Side-chain swaps in a minibinder against a DinB-like domain-containing protein

The target is a DinB-like domain-containing protein.

Target sequence: MKKLPFLALVLMAFAFAAHAQDASRKDAAKPAELEVKVVLDSWNEIGRKLTALAEDFPEDKYDFKPTPAERSFAEQLLHAAGSCYYFTDSLTGKPLADQGSPKRAQYKSKADIVAFVKKSFADGATAIQAQGEKGMSTEVVYMPGQKSRVIDIAYGIIEHSGEHYGQLVVYYRLAGLVPPESRPKQ

Starting binder sequence: LLVDKSDDELVAILKDEHGDQDEAVLRQIVIDMRQYSAENVSTSDPEKLDADFKALLRYGIAMS

Here is the predicted structure of the unmutated complex.
């Protein structure tokens, strides 16, 4: 049996390492696909929960404040939903839109606030889908002086929305109400 | 430029724009974002420094 020259063995090893790297990229694409699915599902879930609060809470209690220093129920919903535009604006490189700072005076009825909550989370979900696996893995300047992965910014908005959801559960209890998620299913 | 204003002037401007948030919280955001800018933002361009500072304030308020 003729032995392969050392150079041929090195080239075969190099080609094998390149092939293994390509296989590893295929396997990494499955994790990246799952990561986008999980973040989108989590985004839509917190959007659903906040929308359910907005639809359920009595309109005559929408301006309730636990203390004078705290946001009203309406202001909390607007603030939480408006944060979705800090995610979508991070993708454009343009100045932050006024939608990220909604005012109670701009959204006077419960119906207007419900519509804003639905639209803001839908816009964020659309942006996540439009980024796809590649876009969600890229980095952008979110806070000046630092870069963040797009997917990490999205998780930051989900976390922030969950914090305000938790605050709004207390608004329910102070009003003598039970949140939708704490009710028996019918 | 917002970066050149006193903390009292900034808090008044922010309270007018973000009346739903407590003034004490807005003041702490100003303090924190001045420190963040000094530690993390490097530019000699005054307009870029101010634009970056505006972005930091909006970020801090949005996450509060």
């Amino acid at each position: 049996m003729k032995k392969l020259p050392f150079l041929a063995l090195v080239l075969m090893a190099f080609a094998f390492a390149a092939h293994a790297q390509d296989a590893s990229r295929k396997d990494a694409a499955k994790p990246a696909e799952l990561e986008v699915k999980v973040v989108l599902d989590s985004w839509n879930e917190i959007g659903r929960k906040l929308t359910a609060l907005a639809e359920d809470f009595p309109e005559d209690k929408y301006d309730f404040k636990p203390t004078p220093a705290e946001r009203s129920f309406a202001e909390q919903l607007l603030h939480a939903a408006g944060s979705c535009y800090y995610f979508t604006d991070s993708l454009t490189g343009k100045p932050l839109a006024d939608q990220g700072s909604p005012k109670r005076a701009q959204y006077k009825s419960k119906a207007d606030i419900v519509a804003f909550v639905k639209k803001s989370f839908a816009d964020g979900a659309t942006a996540i889908q439009a980024q796809g696996e590649k876009g969600m893995s890229t980095e952008v300047v979110y806070m000046p002086g630092q870069k963040s992965r797009v997917i990490d910014i999205a998780y930051g908005i989900i976390e922030h929305s969950g914090e305000h959801y938790g605050q709004l559960v207390v608004y329910y209890r102070l009003a003598g109400l039970v949140p939708p998620e704490s009710r028996p299913k019918q | 430029l917002l970066v050149d204003k006193s903390d009292d002037e900034l808090v008044a401007i922010l309270k007018d724009e973000h009346g739903d948030q407590d003034e004490a919280v807005l003041r702490q955001i100003v303090i924190d974002m001045r420190q963040y800018s000094a530690e993390n933002v490097s530019t000699s361009d005054p307009e870029k420094l101010d634009a970056d500072f505006k972005a930091l304030l909006r970020y801090g308020i949005a996450m509060s």

All structures and outcomes here come from computational prediction rather than measurement, and real binding may differ.

Swapping binder Asp22 to Ile and Ser64 to Thr is expected to reduce affinity sharply relative to the starting binder, which remains the template for further swaps. In the template, loop residue Asp22 grazes target Ala69, and the terminal Ser64 hydrogen-bonds through its backbone to target Arg71. The new design cannot be placed reliably on the target, so its contacts offer no explanation.

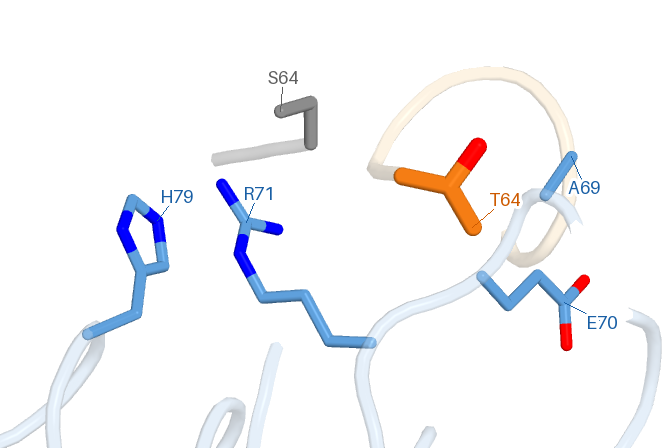
Ser64 to Thr, with the old side chain gray, the new one orange, and target Ala69, Glu70, Arg71 and His79 blue. Here and below, any dashes link polar atoms that lie close in one sampled model; the text follows the consensus of the predictions, so the two can differ.

With Glu17 to Asp and Val41 to Lys, the design is a much poorer predicted binder. Glu17, in the first helix, makes a backbone hydrogen bond to target Lys103, and loop residue Val41 rests against target Pro144. A charged lysine may suit that nonpolar ring badly, but no dependable complex emerges to check this.

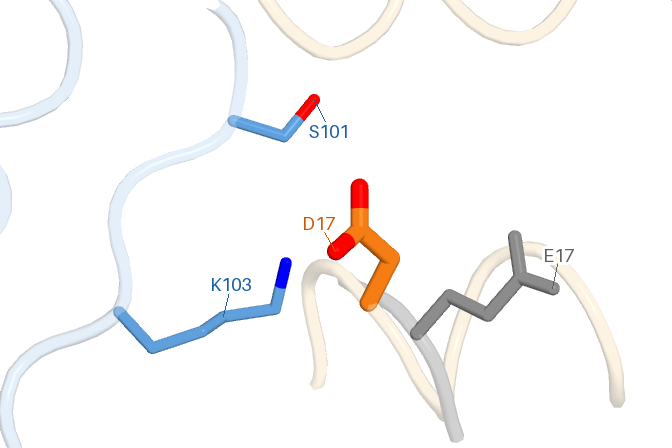
Glu17 to Asp, overlaid on the template pose, near target Ser101 and Lys103.

The design carrying Tyr36 to Asp and Ile61 to Pro is predicted to bind far worse. Tyr36, in the second helix, lies against target Met143 and Gln146 and hydrogen-bonds to Gln146 and the Pro144 backbone, while Ile61 hardly reaches the target. The new binding geometry is uncertain. Aspartate probably cannot replace the aromatic ring, and proline may distort the binder's third helix.

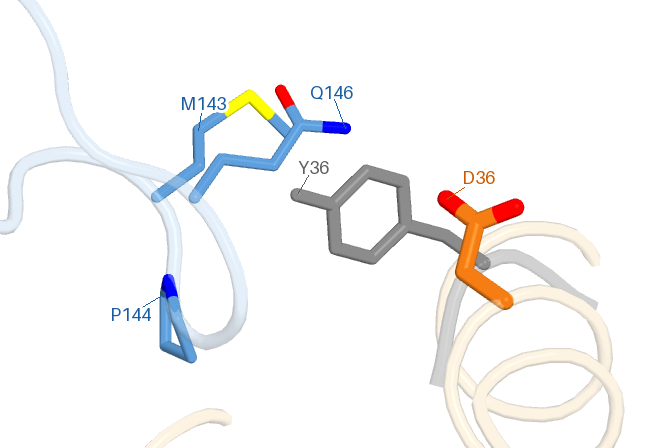
Tyr36 to Asp, overlaid on the template pose, near target Met143, Pro144 and Gln146.

Glu17 to Arg with Arg58 to Glu leaves predicted affinity about the same, and the template is kept. From the third helix, Arg58 hydrogen-bonds to target Tyr86, Ser101 and the Ala97 backbone and leans on Leu96. Glu58 keeps only the Leu96 contact, and Arg17 loses the bond to target Lys103. New packing may compensate, as binder Met33 meets target Met143 and binder Tyr59 reaches target Tyr86 and Leu96.

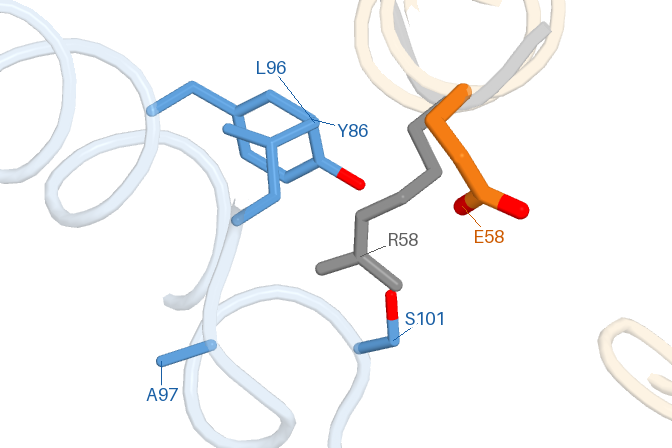
Arg58 to Glu beside target Tyr86, Leu96, Ala97 and Ser101.

Changing Asp52 to Arg and Ala62 to Met, both in the third helix, gives a poorer predicted binder. Arg52 largely gives up the aspartate's contact with target Pro144. Met62 retains the alanine's backbone hydrogen bonds to target His79 and His160 and extends its packing from Tyr86 to Ser83, Ile157 and His160. However, the binder shifts, parting its Val41 from target Pro144 and its Met63 from target His160. Methionine may be too large to fit without displacing its neighbors.

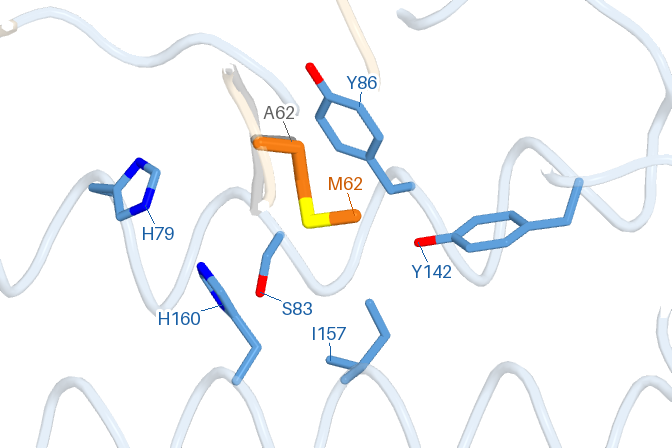
Ala62 to Met among target His79, Ser83, Tyr86, Ile157 and His160.

Gln21 to Phe together with Arg58 to Ala is expected to reduce affinity. Phe21 settles against target Arg71, which the loop glutamine only brushes, but Ala58 loses the arginine's hydrogen bonds and most of its packing. The bond from binder Ala62 to target His79 also disappears. Gains between binder His18 and target Lys103, and between binder Met33 and target Met143, apparently do not cover these losses.

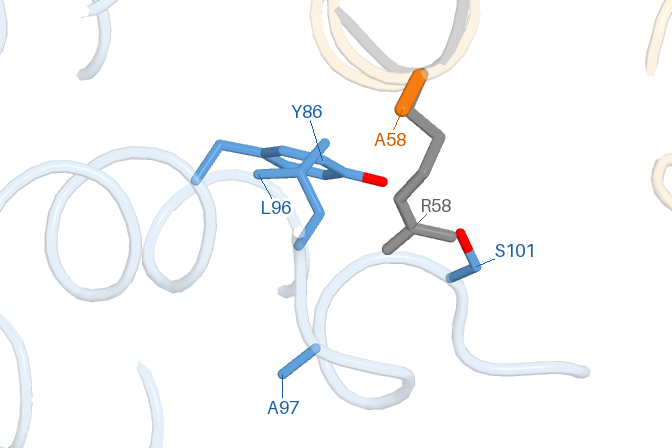
Arg58 to Ala beside target Tyr86, Leu96, Ala97 and Ser101.

A design with the loop swaps Asp22 to Glu and Val41 to Ala is predicted to bind much worse. The first lengthens an acidic side chain near target Ala69, and the second trims the one that meets target Pro144. Lost nonpolar contact is a plausible cause, although no trustworthy bound structure is obtained and neither swap is tested alone.

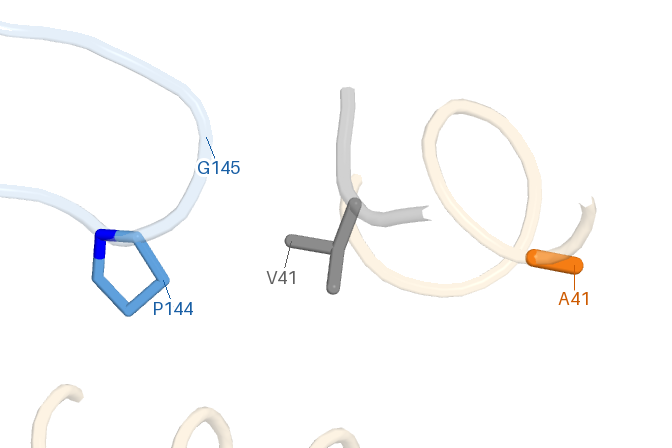
Val41 to Ala, overlaid on the template pose, near target Pro144 and Gly145.

Pairing Gln21 to Arg with Arg58 to Val yields a poorer predicted binder. Arg21 brings a positive charge close to target Arg71, which probably repels it, and binder Asp20 loses its packing against that same residue. Val58 touches target Tyr86 and Asp98, but its hydrocarbon side chain cannot supply the arginine's hydrogen bonds.

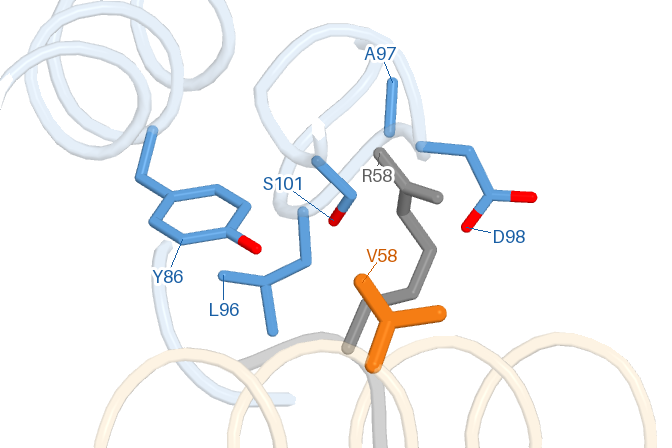
Arg58 to Val beside target Tyr86, Leu96, Ala97, Asp98 and Ser101.

Arg58 to Gln combined with Tyr59 to Glu is expected to reduce affinity greatly. In the template, Tyr59 lies against target Tyr142 and Met143, an aromatic and sulfur-containing surface that probably suits a ring better than a carboxylate. The design has no reliable placement, however, and the glutamine's share in the result is unknown.

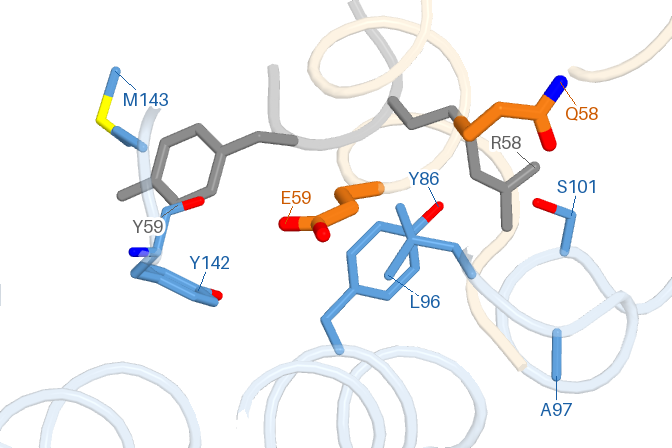
Tyr59 to Glu and Arg58 to Gln, overlaid on the template pose, near target Tyr86, Leu96, Tyr142 and Met143.

With Asn40 to Asp and Met63 to Leu, the binder is predicted to bind far worse. Asn40, in the second helix, skims target Gly145 and Gln146, while Met63 nestles against target Ile157 and His160. Branched leucine may fit less well than flexible methionine, or the added charge may be unfavorable. The modelled complex is too uncertain to distinguish these possibilities.

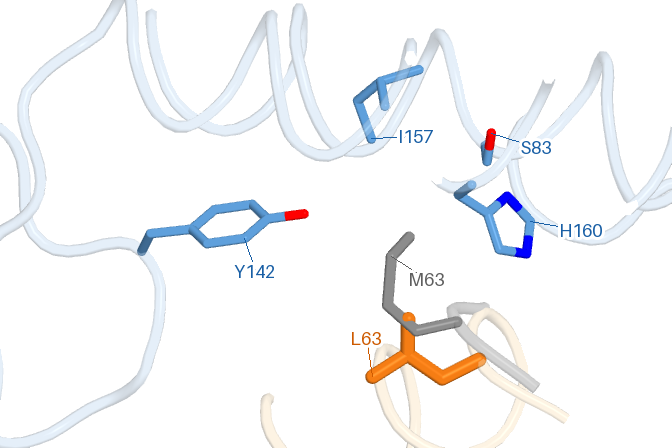
Met63 to Leu, overlaid on the template pose, near target Ser83, Tyr142, Ile157 and His160.

Swapping Leu56 to Ala and Arg58 to Asn is expected to enhance affinity, and this design becomes the template. Ala56 gives up most of the leucine's contact with target Met143 and Pro144. Asn58 drops the bonds to target Tyr86 and Ser101 but sits against Leu96 and Ala97, hydrogen-bonding to the backbone of both, a role well suited to a short amide. Binder His18 also gains a hydrogen bond to target Ser101, and binder Tyr36 and Lys54 gain packing with target Pro144 and Ala97, respectively. A closer fit along the target loop around Ala97 may explain the gain, though neither swap can be credited alone.

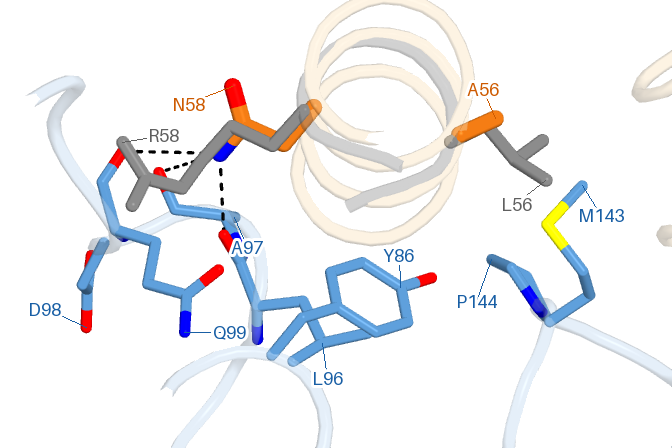
Arg58 to Asn and Leu56 to Ala with target Tyr86, Leu96, Ala97, Met143 and Pro144.

On this template, Val41 to Met with Ile61 to Arg makes a much poorer predicted binder. Val41 still rests on target Pro144, and Ile61 lies at the fringe of target Arg71, His79 and Ser101. The new contacts cannot be established, but methionine may fit the valine's space poorly, and arginine adds positive charge near target Arg71.

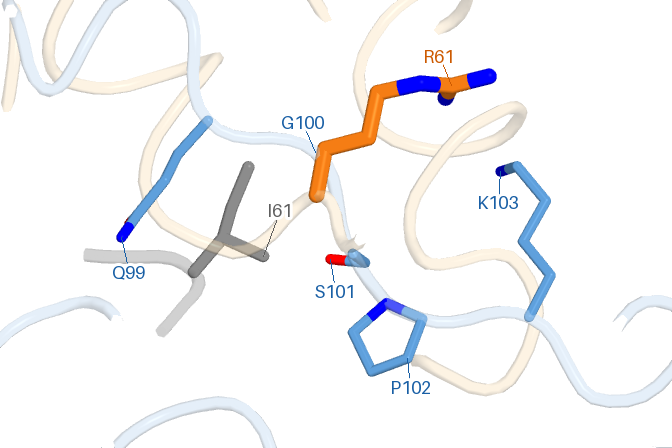
Ile61 to Arg, overlaid on the template pose, near target Gln99, Ser101 and Lys103.

The design with Asp20 to Glu and Tyr36 to His is predicted to bind far worse. The longer Glu20 stays against target Arg71 and Glu75, but its salt bridge moves from Arg71 to Lys103. His36 keeps the contact with target Met143 and the bond to the Pro144 backbone, yet neither it nor binder Val41 now packs against that proline. Both swaps look conservative, so the result suggests that exact reach matters at one or both sites.

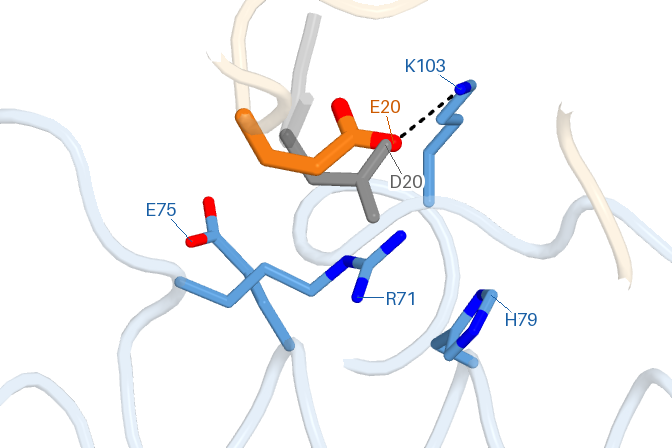
Asp20 to Glu among target Arg71, Glu75, His79 and Lys103.

Changing Lys54 to Trp and Met63 to Asn is expected to reduce affinity steeply. In the template, these third-helix residues contact target Ala97 and His160, respectively. Tryptophan may crowd the target loop, and asparagine lacks methionine's nonpolar length, but without a credible bound structure both explanations are tentative.

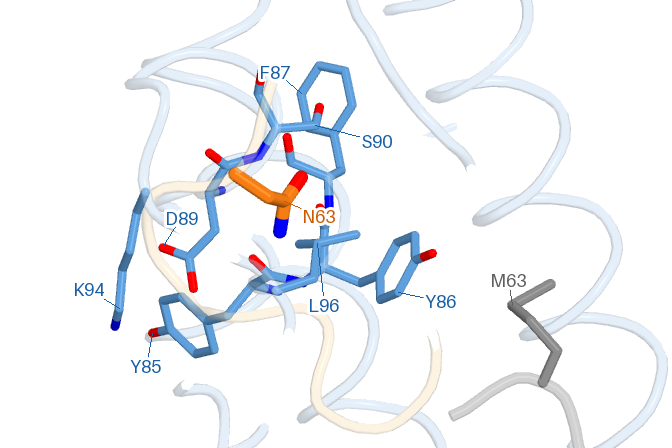
Met63 to Asn, overlaid on the template pose, with target Tyr85, Tyr86, Phe87 and Leu96.

Ala55 to Gly with Met63 to Ser gives a poorer predicted binder. Each smaller residue nearly loses its target partner, Pro144 for Gly55 and His160 for Ser63. Binder Asn58 also stops packing against target Leu96, and the hydrogen bonds from binder Asn40 and Ala62 to target Gln146 and His79 are lost. The interface appears to loosen, and glycine may also destabilize the helix.

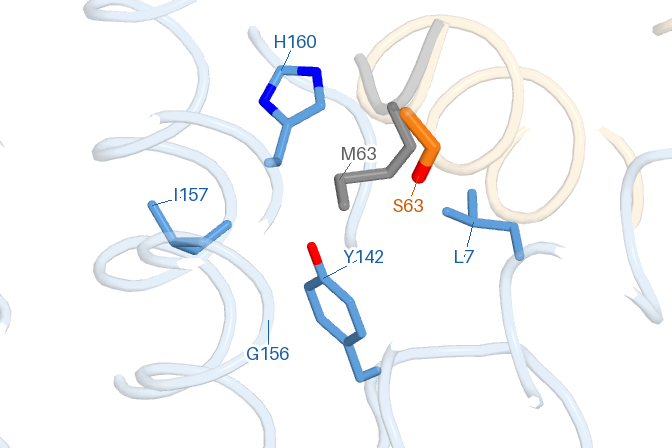
Met63 to Ser near target Tyr142, Gly156, Ile157 and His160.

With Ala56 to Ile and Ala62 to Thr, the design is predicted to bind better, and both swaps are kept. Ile56 restores nonpolar packing against target Pro144. Thr62 adds contact with target Ser83 while retaining Tyr86 and the backbone bond to His160, though not the one to His79. The added packing seems to outweigh that loss, along with the loss of binder Tyr36's packing against target Pro144 and binder Asn40's bond to target Gln146. The separate contributions of the swaps are unresolved.

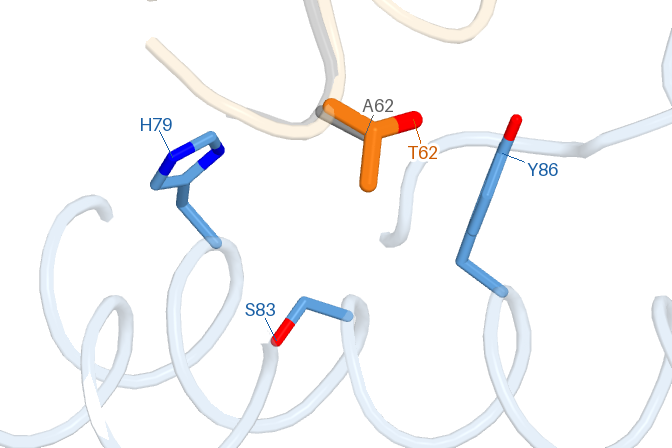
Ala62 to Thr beside target His79, Ser83 and Tyr86.

This design is the best overall and a far better predicted binder than the starting one, from which it differs by Leu56 to Ile, Arg58 to Asn and Ala62 to Thr.

Final binder sequence: LLVDKSDDELVAILKDEHGDQDEAVLRQIVIDMRQYSAENVSTSDPEKLDADFKAILNYGITMS

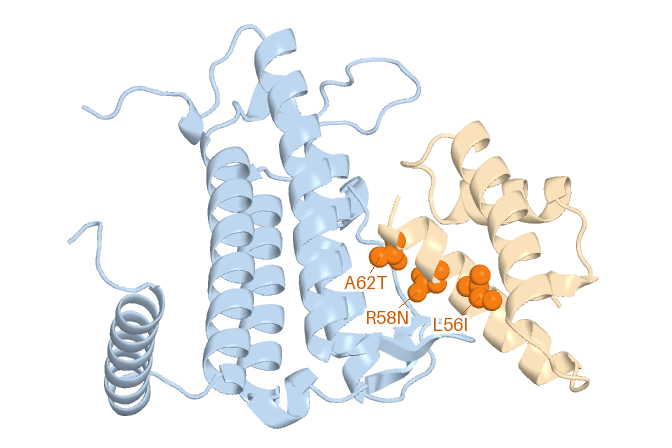
The final complex, with the target pale blue, the binder pale orange and the side chains that differ from the start as orange spheres.

The predictions favor a binder whose third helix carries much of the interface. That helix offers a short amide at position 58 to the target backbone around Leu96, an aromatic ring at 59 to target Tyr86, Tyr142 and Met143, a compact threonine at 62 to target Ser83 and Tyr86, and methionine at 63 to target His160. Around target Met143 and Pro144, the favored binder residues are Tyr36, Asp52, Ala55 and a nonpolar Ile56, with Val41 left in place. In the binder's loops, Asp20 supplies a salt bridge to target Arg71 and His18 a hydrogen bond to target Ser101.

Because every swap is tested in a pair, the features to avoid are inferred. The predictions disfavor designs that put positive charge near target Arg71, replace binder Tyr36 or Tyr59 with an acid, carry a small nonpolar residue at 58 or a long one at 62, replace Val41 or Met63, or bring proline or glycine into the third helix.